Engineer: This site mixes greasy side chains with charged groups and loop backbone, so a binder must cover nonpolar surface without stranding polar atoms away from water. The target is a DUF397 domain-containing protein from Actinomycetes, and the binder is an 89-residue minibinder.

Target: MRLSFVGIDPKSPDNGCPAVFVDEDTGDLWFQGEAVTGPEELAEVSRHSPLGSTEAVVRLPAVMKAFIMEAADGTYDRDRQGPGPHPGRG

Starting binder: GLSVEEIVERFFKSKKWKRFRKKYGVKDEKKFAKFLTKAMKKYKKKLRLSNEDVGIALEHLSRNHLIKLYKEFRKKYGPDDAFEKALRQ

The predicted pose of the binder on its target:
Amino acid sequence: MRLSFVGIDPKSPDNGCPAVFVDEDTGDLWFQGEAVTGPEELAEVSRHSPLGSTEAVVRLPAVMKAFIMEAADGTYDRDRQGPGPHPGRG
Amino acid sequence: GLSVEEIVERFFKSKKWKRFRKKYGVKDEKKFAKFLTKAMKKYKKKLRLSNEDVGIALEHLSRNHLIKLYKEFRKKYGPDDAFEKALRQ
């Protein structure tokens, strides 16, 4: 597994920023986002496609579509770094 | 809030653009600004984004994507030999 960071929504809180990655080994997309846990929202998703026991629903802000497009068409920068963990105590 | 035109004007003053121009050399910047404005308006409509989100998307636009947009621009305005030489390095 080699995850390339594509982008985040900078409007999100520091410890919960939605993000998009590409797994360079498989070409798969990885998404980090707000988990959808509300029963009514999950029911609406399941109406279109039943949710399996190992599946989850995440919500991404609209701006993430720009990063998803770059991930999909291969134009993302493979050397871009994410926000990273908090700096160590010095 | 900023218009798309103002967002693009701000981008051309940014460190991202200055670094891109320094590395690759570009010409016809005024015409490219108009081209990029049209591209960002199309992006906004296609992705159903606010102007604020367009600004975020442009500010974080990948280098490869910016190269692609400039190449599309040069297809309309003729080749840029210095740019092509810089890409090969």

Analyst: Every structure and binding outcome here is computed rather than measured. Each mutant is compared with the template, the best design so far.

Engineer: Binder Ser62, in a loop, hydrogen-bonds to the target's Thr75 backbone, rests against Tyr76 and bonds to Glu70 through its own backbone. What does Ser62Asn do?

Analyst: It is predicted to bind worse. No reliable bound arrangement emerges, perhaps because this spot needs a small hydroxyl-bearing side chain.

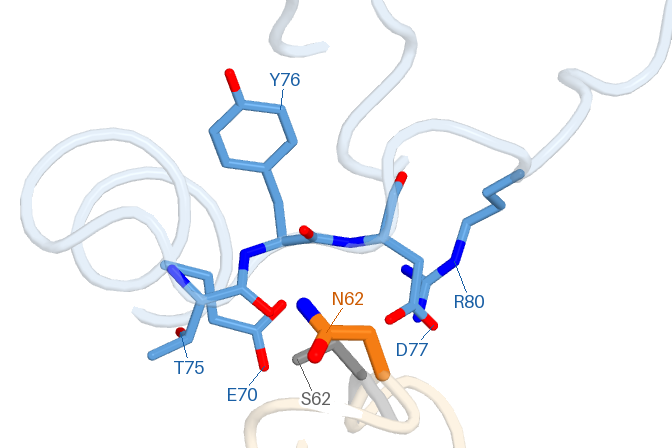
Ser62Asn overlaid on the template's pose, with the old side chain gray, the new one orange, and target Glu70, Thr75 and Tyr76 blue. Dashes in these pictures mark polar contacts in a single prediction; the description keeps to bonds found in a majority of the models.

Engineer: And Ile56Glu? This helix 4 isoleucine lies against target Pro10, Lys11 and Val63.

Analyst: Predicted binding is reduced, with no dependable complex. A carboxylate probably suits this largely nonpolar patch poorly, despite the nearby lysine.

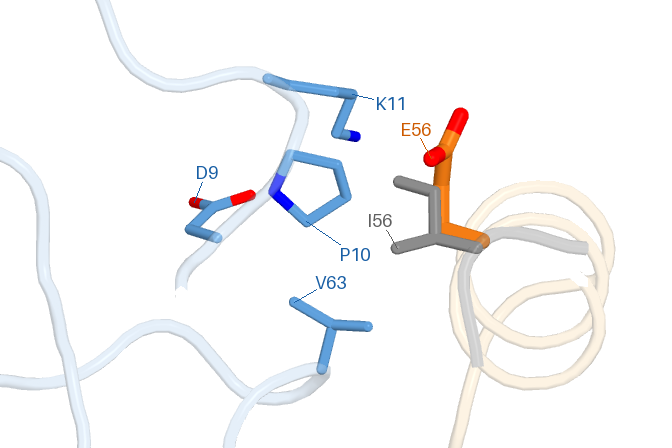
Ile56Glu beside target Asp9, Pro10, Lys11 and Val63.

Engineer: What about His60Lys/Asn64Pro? His60, in helix 4, meets target Phe67 and Arg80. Asn64, in helix 5, touches target Thr75 and hydrogen-bonds to Tyr76 and Asp77.

Analyst: Predicted binding is about unchanged. Lys60 keeps the histidine's contacts, Pro64 retains only Thr75, and binder Arg63 loses its backbone bond to Asp77. The contacts don't explain why these losses are tolerated.

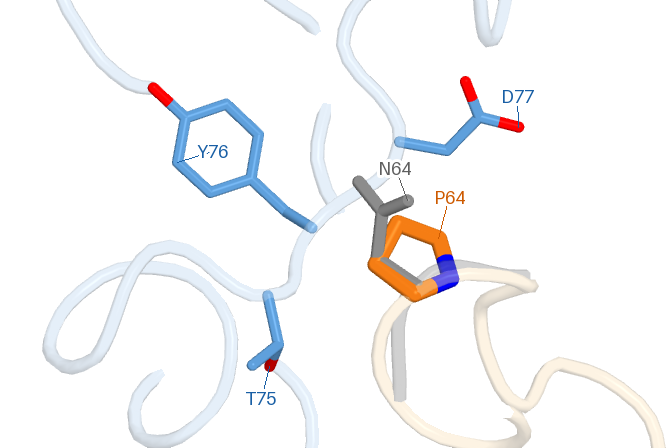
Asn64Pro beside target Thr75, Tyr76 and Asp77.

Engineer: His65, in helix 5, leans on target Glu70 and hydrogen-bonds to it. How does His65Ser fare?

Analyst: It is predicted to bind about as well. Serine bonds to target Glu70 and Thr75, suggesting that a small polar group can replace the ring.

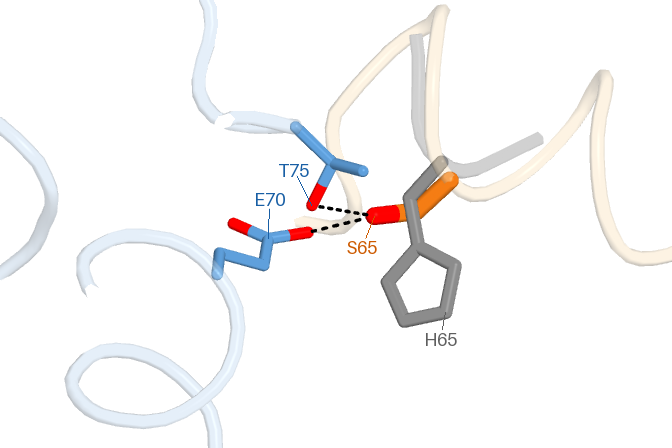
His65Ser with target Glu70 and Thr75.

Engineer: Take Leu47Ser, in helix 3. Leucine covers target Lys65, Ala66 and Met69, and its backbone bonds to Lys65.

Analyst: That mutant is predicted to bind worse, and its placement is uncertain. Serine is probably too short and polar to cover this face of the target helix.

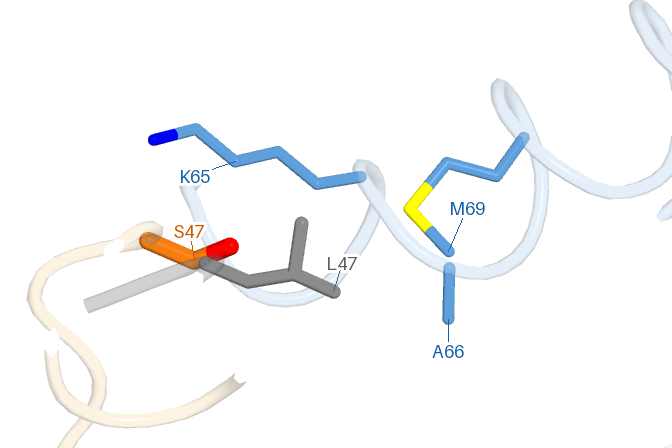
Leu47Ser with target Lys65, Ala66 and Met69.

Engineer: Does Arg63His matter? The arginine, in helix 5, bonds through its backbone to target Asp77.

Analyst: Predicted binding is essentially the same. The bond persists, as one might expect when it doesn't involve the binder's side chain.

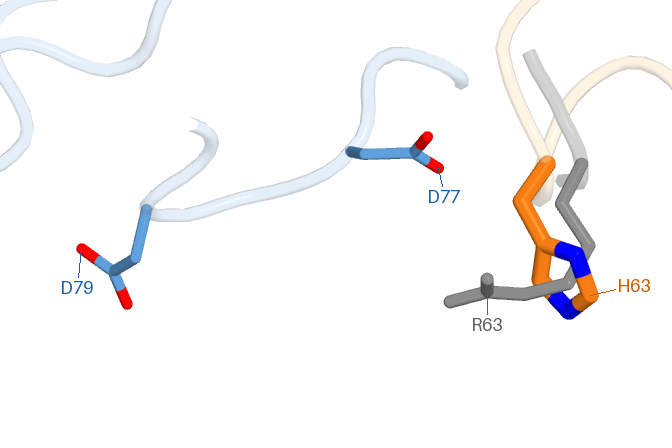
Arg63His near target Asp77 and Asp79.

Engineer: Back at binder Ser62, with its contacts to target Glu70, Thr75 and Tyr76, what about Ser62Lys?

Analyst: Predicted binding is reduced, and no trustworthy complex forms. Acidic neighbours might seem to welcome lysine, but its long chain probably cannot reproduce serine's close hydrogen bond.

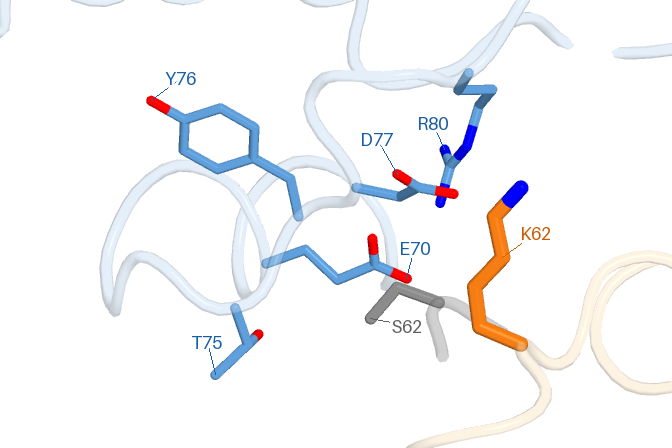
Ser62Lys among target Glu70, Thr75, Tyr76, Asp77 and Arg80.

Engineer: Ile56Asn/Ser62Ala changes that serine along with the isoleucine facing target Pro10, Lys11 and Val63. What follows?

Analyst: The pair is predicted to bind worse, with no reliable placement. Losing either the nonpolar contact or the hydroxyl could be responsible.

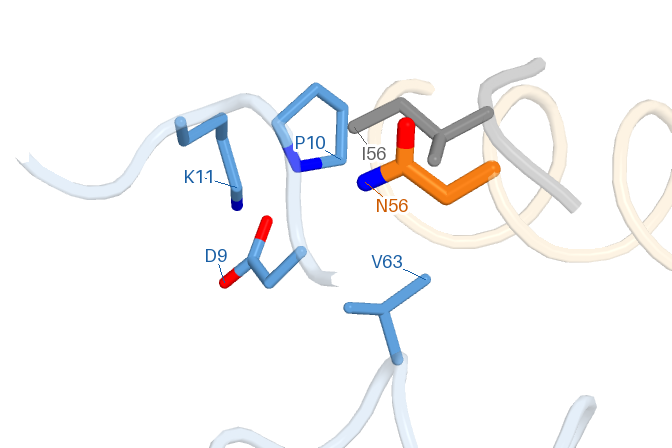
Ile56Asn overlaid on the template's pose, near target Asp9, Pro10, Lys11 and Val63.

Engineer: Binder Leu61, in a loop, only grazes target Glu70 and Arg80. What does Leu61Met do?

Analyst: Predicted binding is improved, and this mutant replaces the starting design as the template. Methionine makes equally faint contact, so the interface offers no clear explanation.

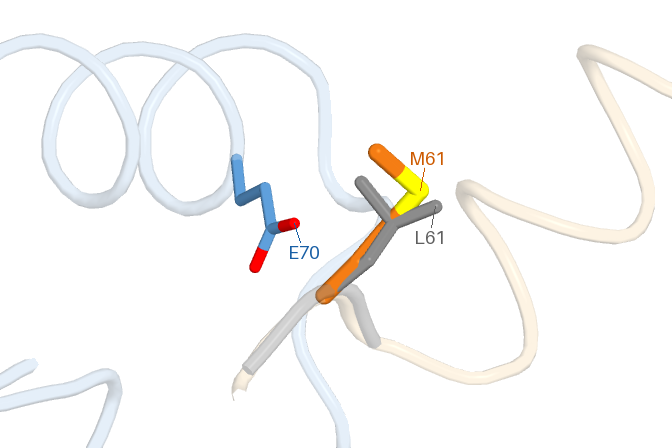
Leu61Met near target Glu70.

Engineer: And Glu52Phe, where the helix 4 glutamate rests against target Lys11?

Analyst: Predicted binding is about level, so glutamate stays. Phenylalanine also meets only Lys11, apparently finding no additional surface. Elsewhere, binder Asn64 gains a bond to target Asp77, while binder Lys68 loses a salt bridge to target Asp73.

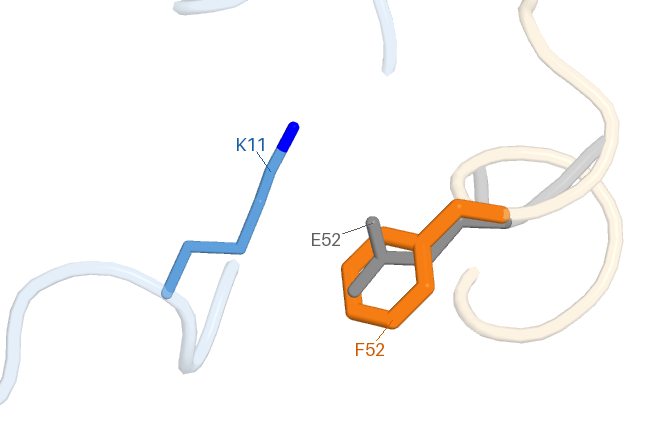
Glu52Phe beside target Lys11.

Engineer: The binder's loop residue Leu49 touches target Ala62. How about Leu49Phe?

Analyst: It is predicted to bind much as the template does, and isn't kept. The ring additionally reaches target Val63, Lys65 and Ala66, but binder Leu47 loses Ala66, so the changes may cancel.

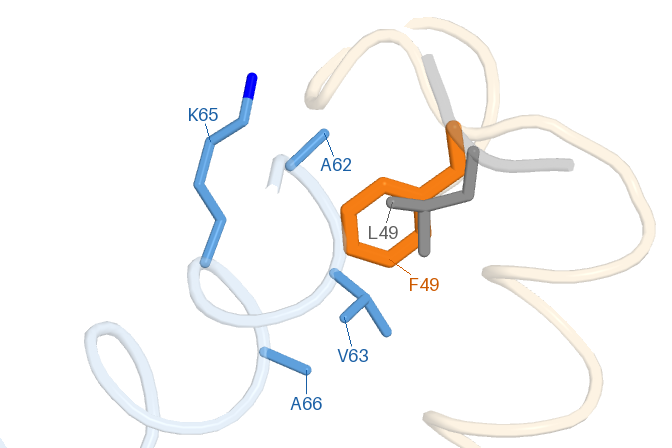
Leu49Phe with target Ala62, Val63, Lys65 and Ala66.

Engineer: Consider Glu52Gln/His60Phe. Glu52 contacts target Lys11, while His60 lies against target Phe67 and bonds through its backbone to Arg80.

Analyst: This mutant is predicted to bind far better and becomes the template. Gln52 still meets Lys11. Phe60 keeps the histidine's contacts and adds target Phe5, Ile8 and Pro10. Burying that hydrophobic cluster is a plausible reason, though neither mutation appears alone, so the credit can't be assigned.

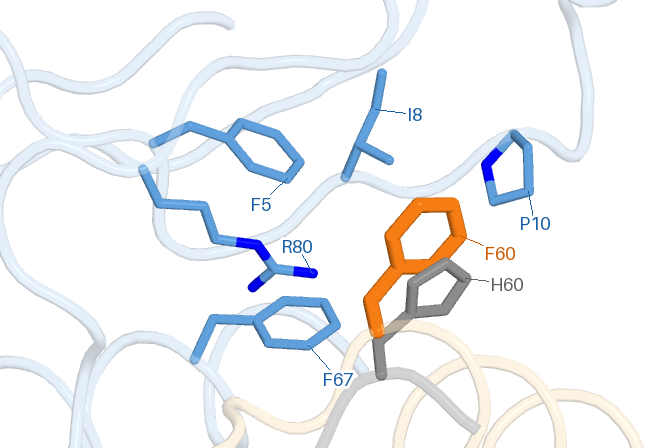
His60Phe among target Phe5, Ile8, Pro10, Phe67 and Arg80.

Engineer: With binder Gln52 on target Lys11 and binder Phe60 in that cluster, what does Gln52Tyr/Phe60Trp give?

Analyst: Predicted binding is reduced. Tyr52 leaves Lys11 and merely brushes target Pro10. Trp60 loses Pro10 while spreading onto target Arg80 and Pro83, and binder Ile56 loses Lys11. Either larger ring may disturb how helix 4 sits.

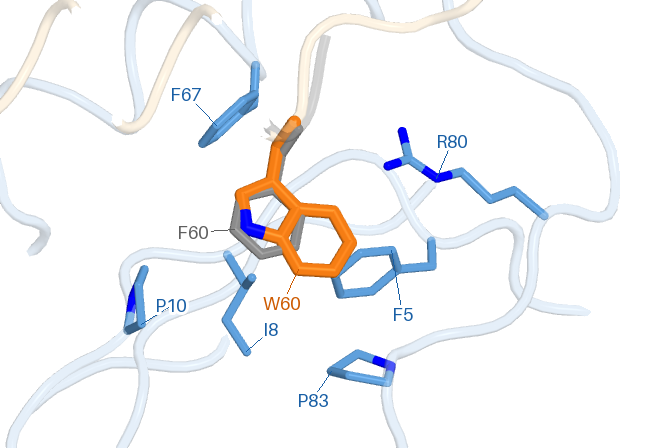
Phe60Trp among target Phe5, Ile8, Pro10, Phe67, Arg80 and Pro83.

Engineer: What about Asp53Met/Asn64Lys? Asp53, in helix 4, forms a salt bridge with target Lys11, touches Val63 and sits near the like-charged Asp9. Binder Asn64 meets target Thr75 and hydrogen-bonds to Tyr76 and Asp77.

Analyst: It is predicted to bind far worse. Met53 touches target Ala62 and Val63 but has no salt bridge. Lys64 keeps only the Thr75 contact and its backbone bond to Asp77. Lost polar pairing at either position could explain the drop.

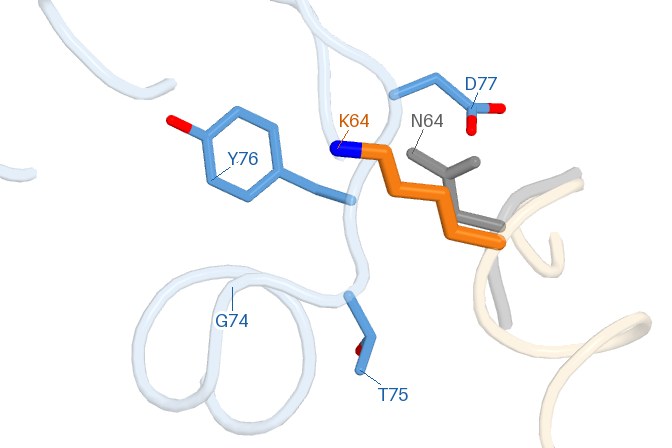
Asn64Lys beside target Gly74, Thr75, Tyr76 and Asp77.

Engineer: In this template, Tyr43 of helix 3 only skims target Met69. How does Tyr43Met fare?

Analyst: It is predicted to bind better and is carried forward. Met43 just brushes target Ala66, so direct contacts don't account for the gain.

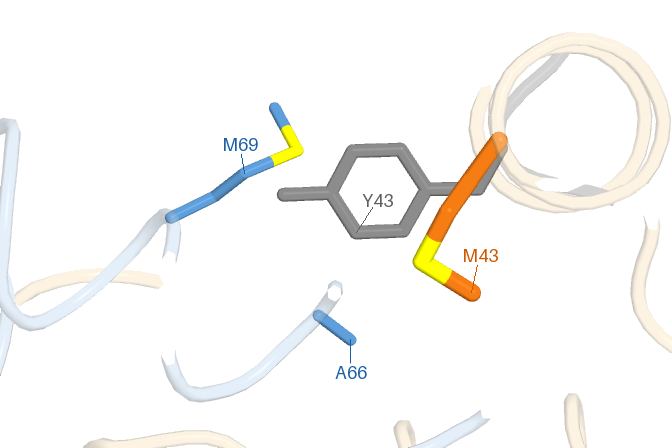
Tyr43Met near target Ala66 and Met69.

Engineer: Ala57, in helix 4, is just within reach of target Val63, Ala66 and Phe67. And Ala57Ile?

Analyst: Predicted binding is reduced, although isoleucine presses against Val63 and Ala66, and binder Ile56 now reaches Phe67. The added contacts don't explain this, but the branched side chain may crowd a tight space.

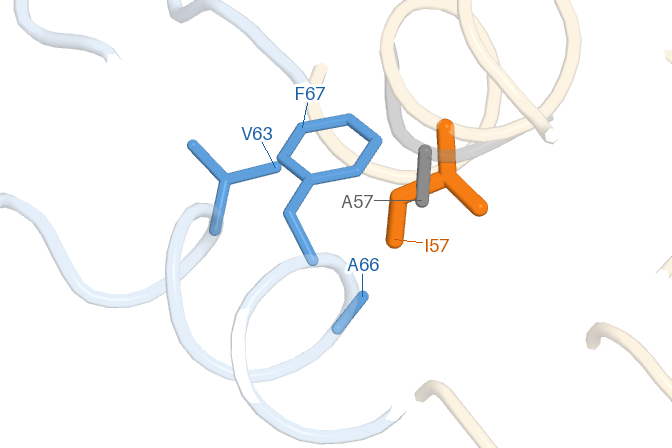
Ala57Ile with target Val63, Ala66 and Phe67.

Engineer: What does Lys46Leu/Ile56Thr do? Lys46, in helix 3, grazes target Met69, and binder Ile56 here spans target Asp9, Pro10, Lys11 and Val63.

Analyst: Predicted binding is greatly reduced. Leu46 makes no consistent contact, Thr56 keeps only Val63, and binder Asp53 loses its salt bridge to Lys11. Weaker nonpolar coverage would fit the other mutations of Ile56, though Lys46Leu may contribute.

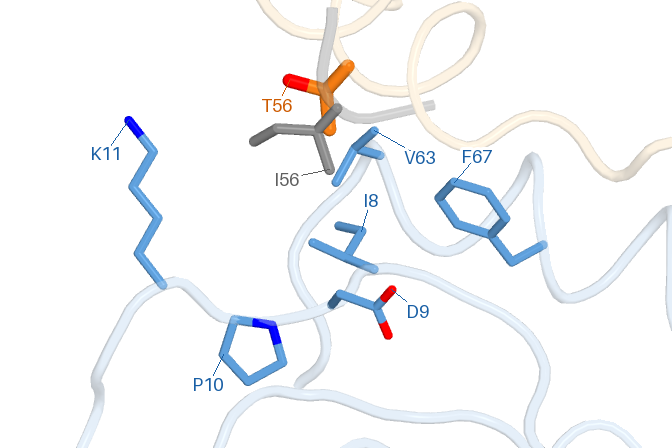
Ile56Thr among target Ile8, Asp9, Pro10, Lys11, Val63 and Phe67.

Engineer: Which design ranks highest overall?

Analyst: The one carrying Tyr43Met/Glu52Gln/His60Phe/Leu61Met. It is predicted to bind far better than the start, with a confidently modelled interface.

Its sequence: GLSVEEIVERFFKSKKWKRFRKKYGVKDEKKFAKFLTKAMKKMKKKLRLSNQDVGIALEFMSRNHLIKLYKEFRKKYGPDDAFEKALRQ

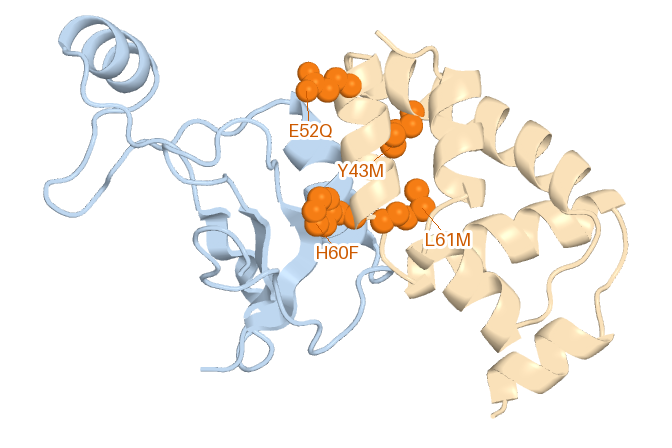
The final complex, with the target pale blue, the binder pale orange and side chains that differ from the start as orange spheres.

Engineer: So what does this target want from a binder?

Analyst: The predictions favor a hydrophobic centre with well-placed polar contacts around it. Binder Leu47 covers the target helix at Lys65, Ala66 and Met69, and binder Ile56 spans target Pro10, Lys11 and Val63. Binder Phe60, favored together with Gln52, meets the cluster around target Phe5, Ile8 and Phe67.

On the polar side, they favor a small serine at binder position 62, bonded to the target's Thr75 backbone. They also favor keeping binder Asp53 and Asn64, judged only as a pair, for target Lys11 and Asp77. Methionines at binder positions 43 and 61 help for unclear reasons, while positions 49, 63 and 65 tolerate the substitutions seen here.

The predictions argue against polar replacements for binder Leu47 or Ile56, extra bulk at binder Ala57 or Ser62, and the larger rings of Tyr52 and Trp60 in combination.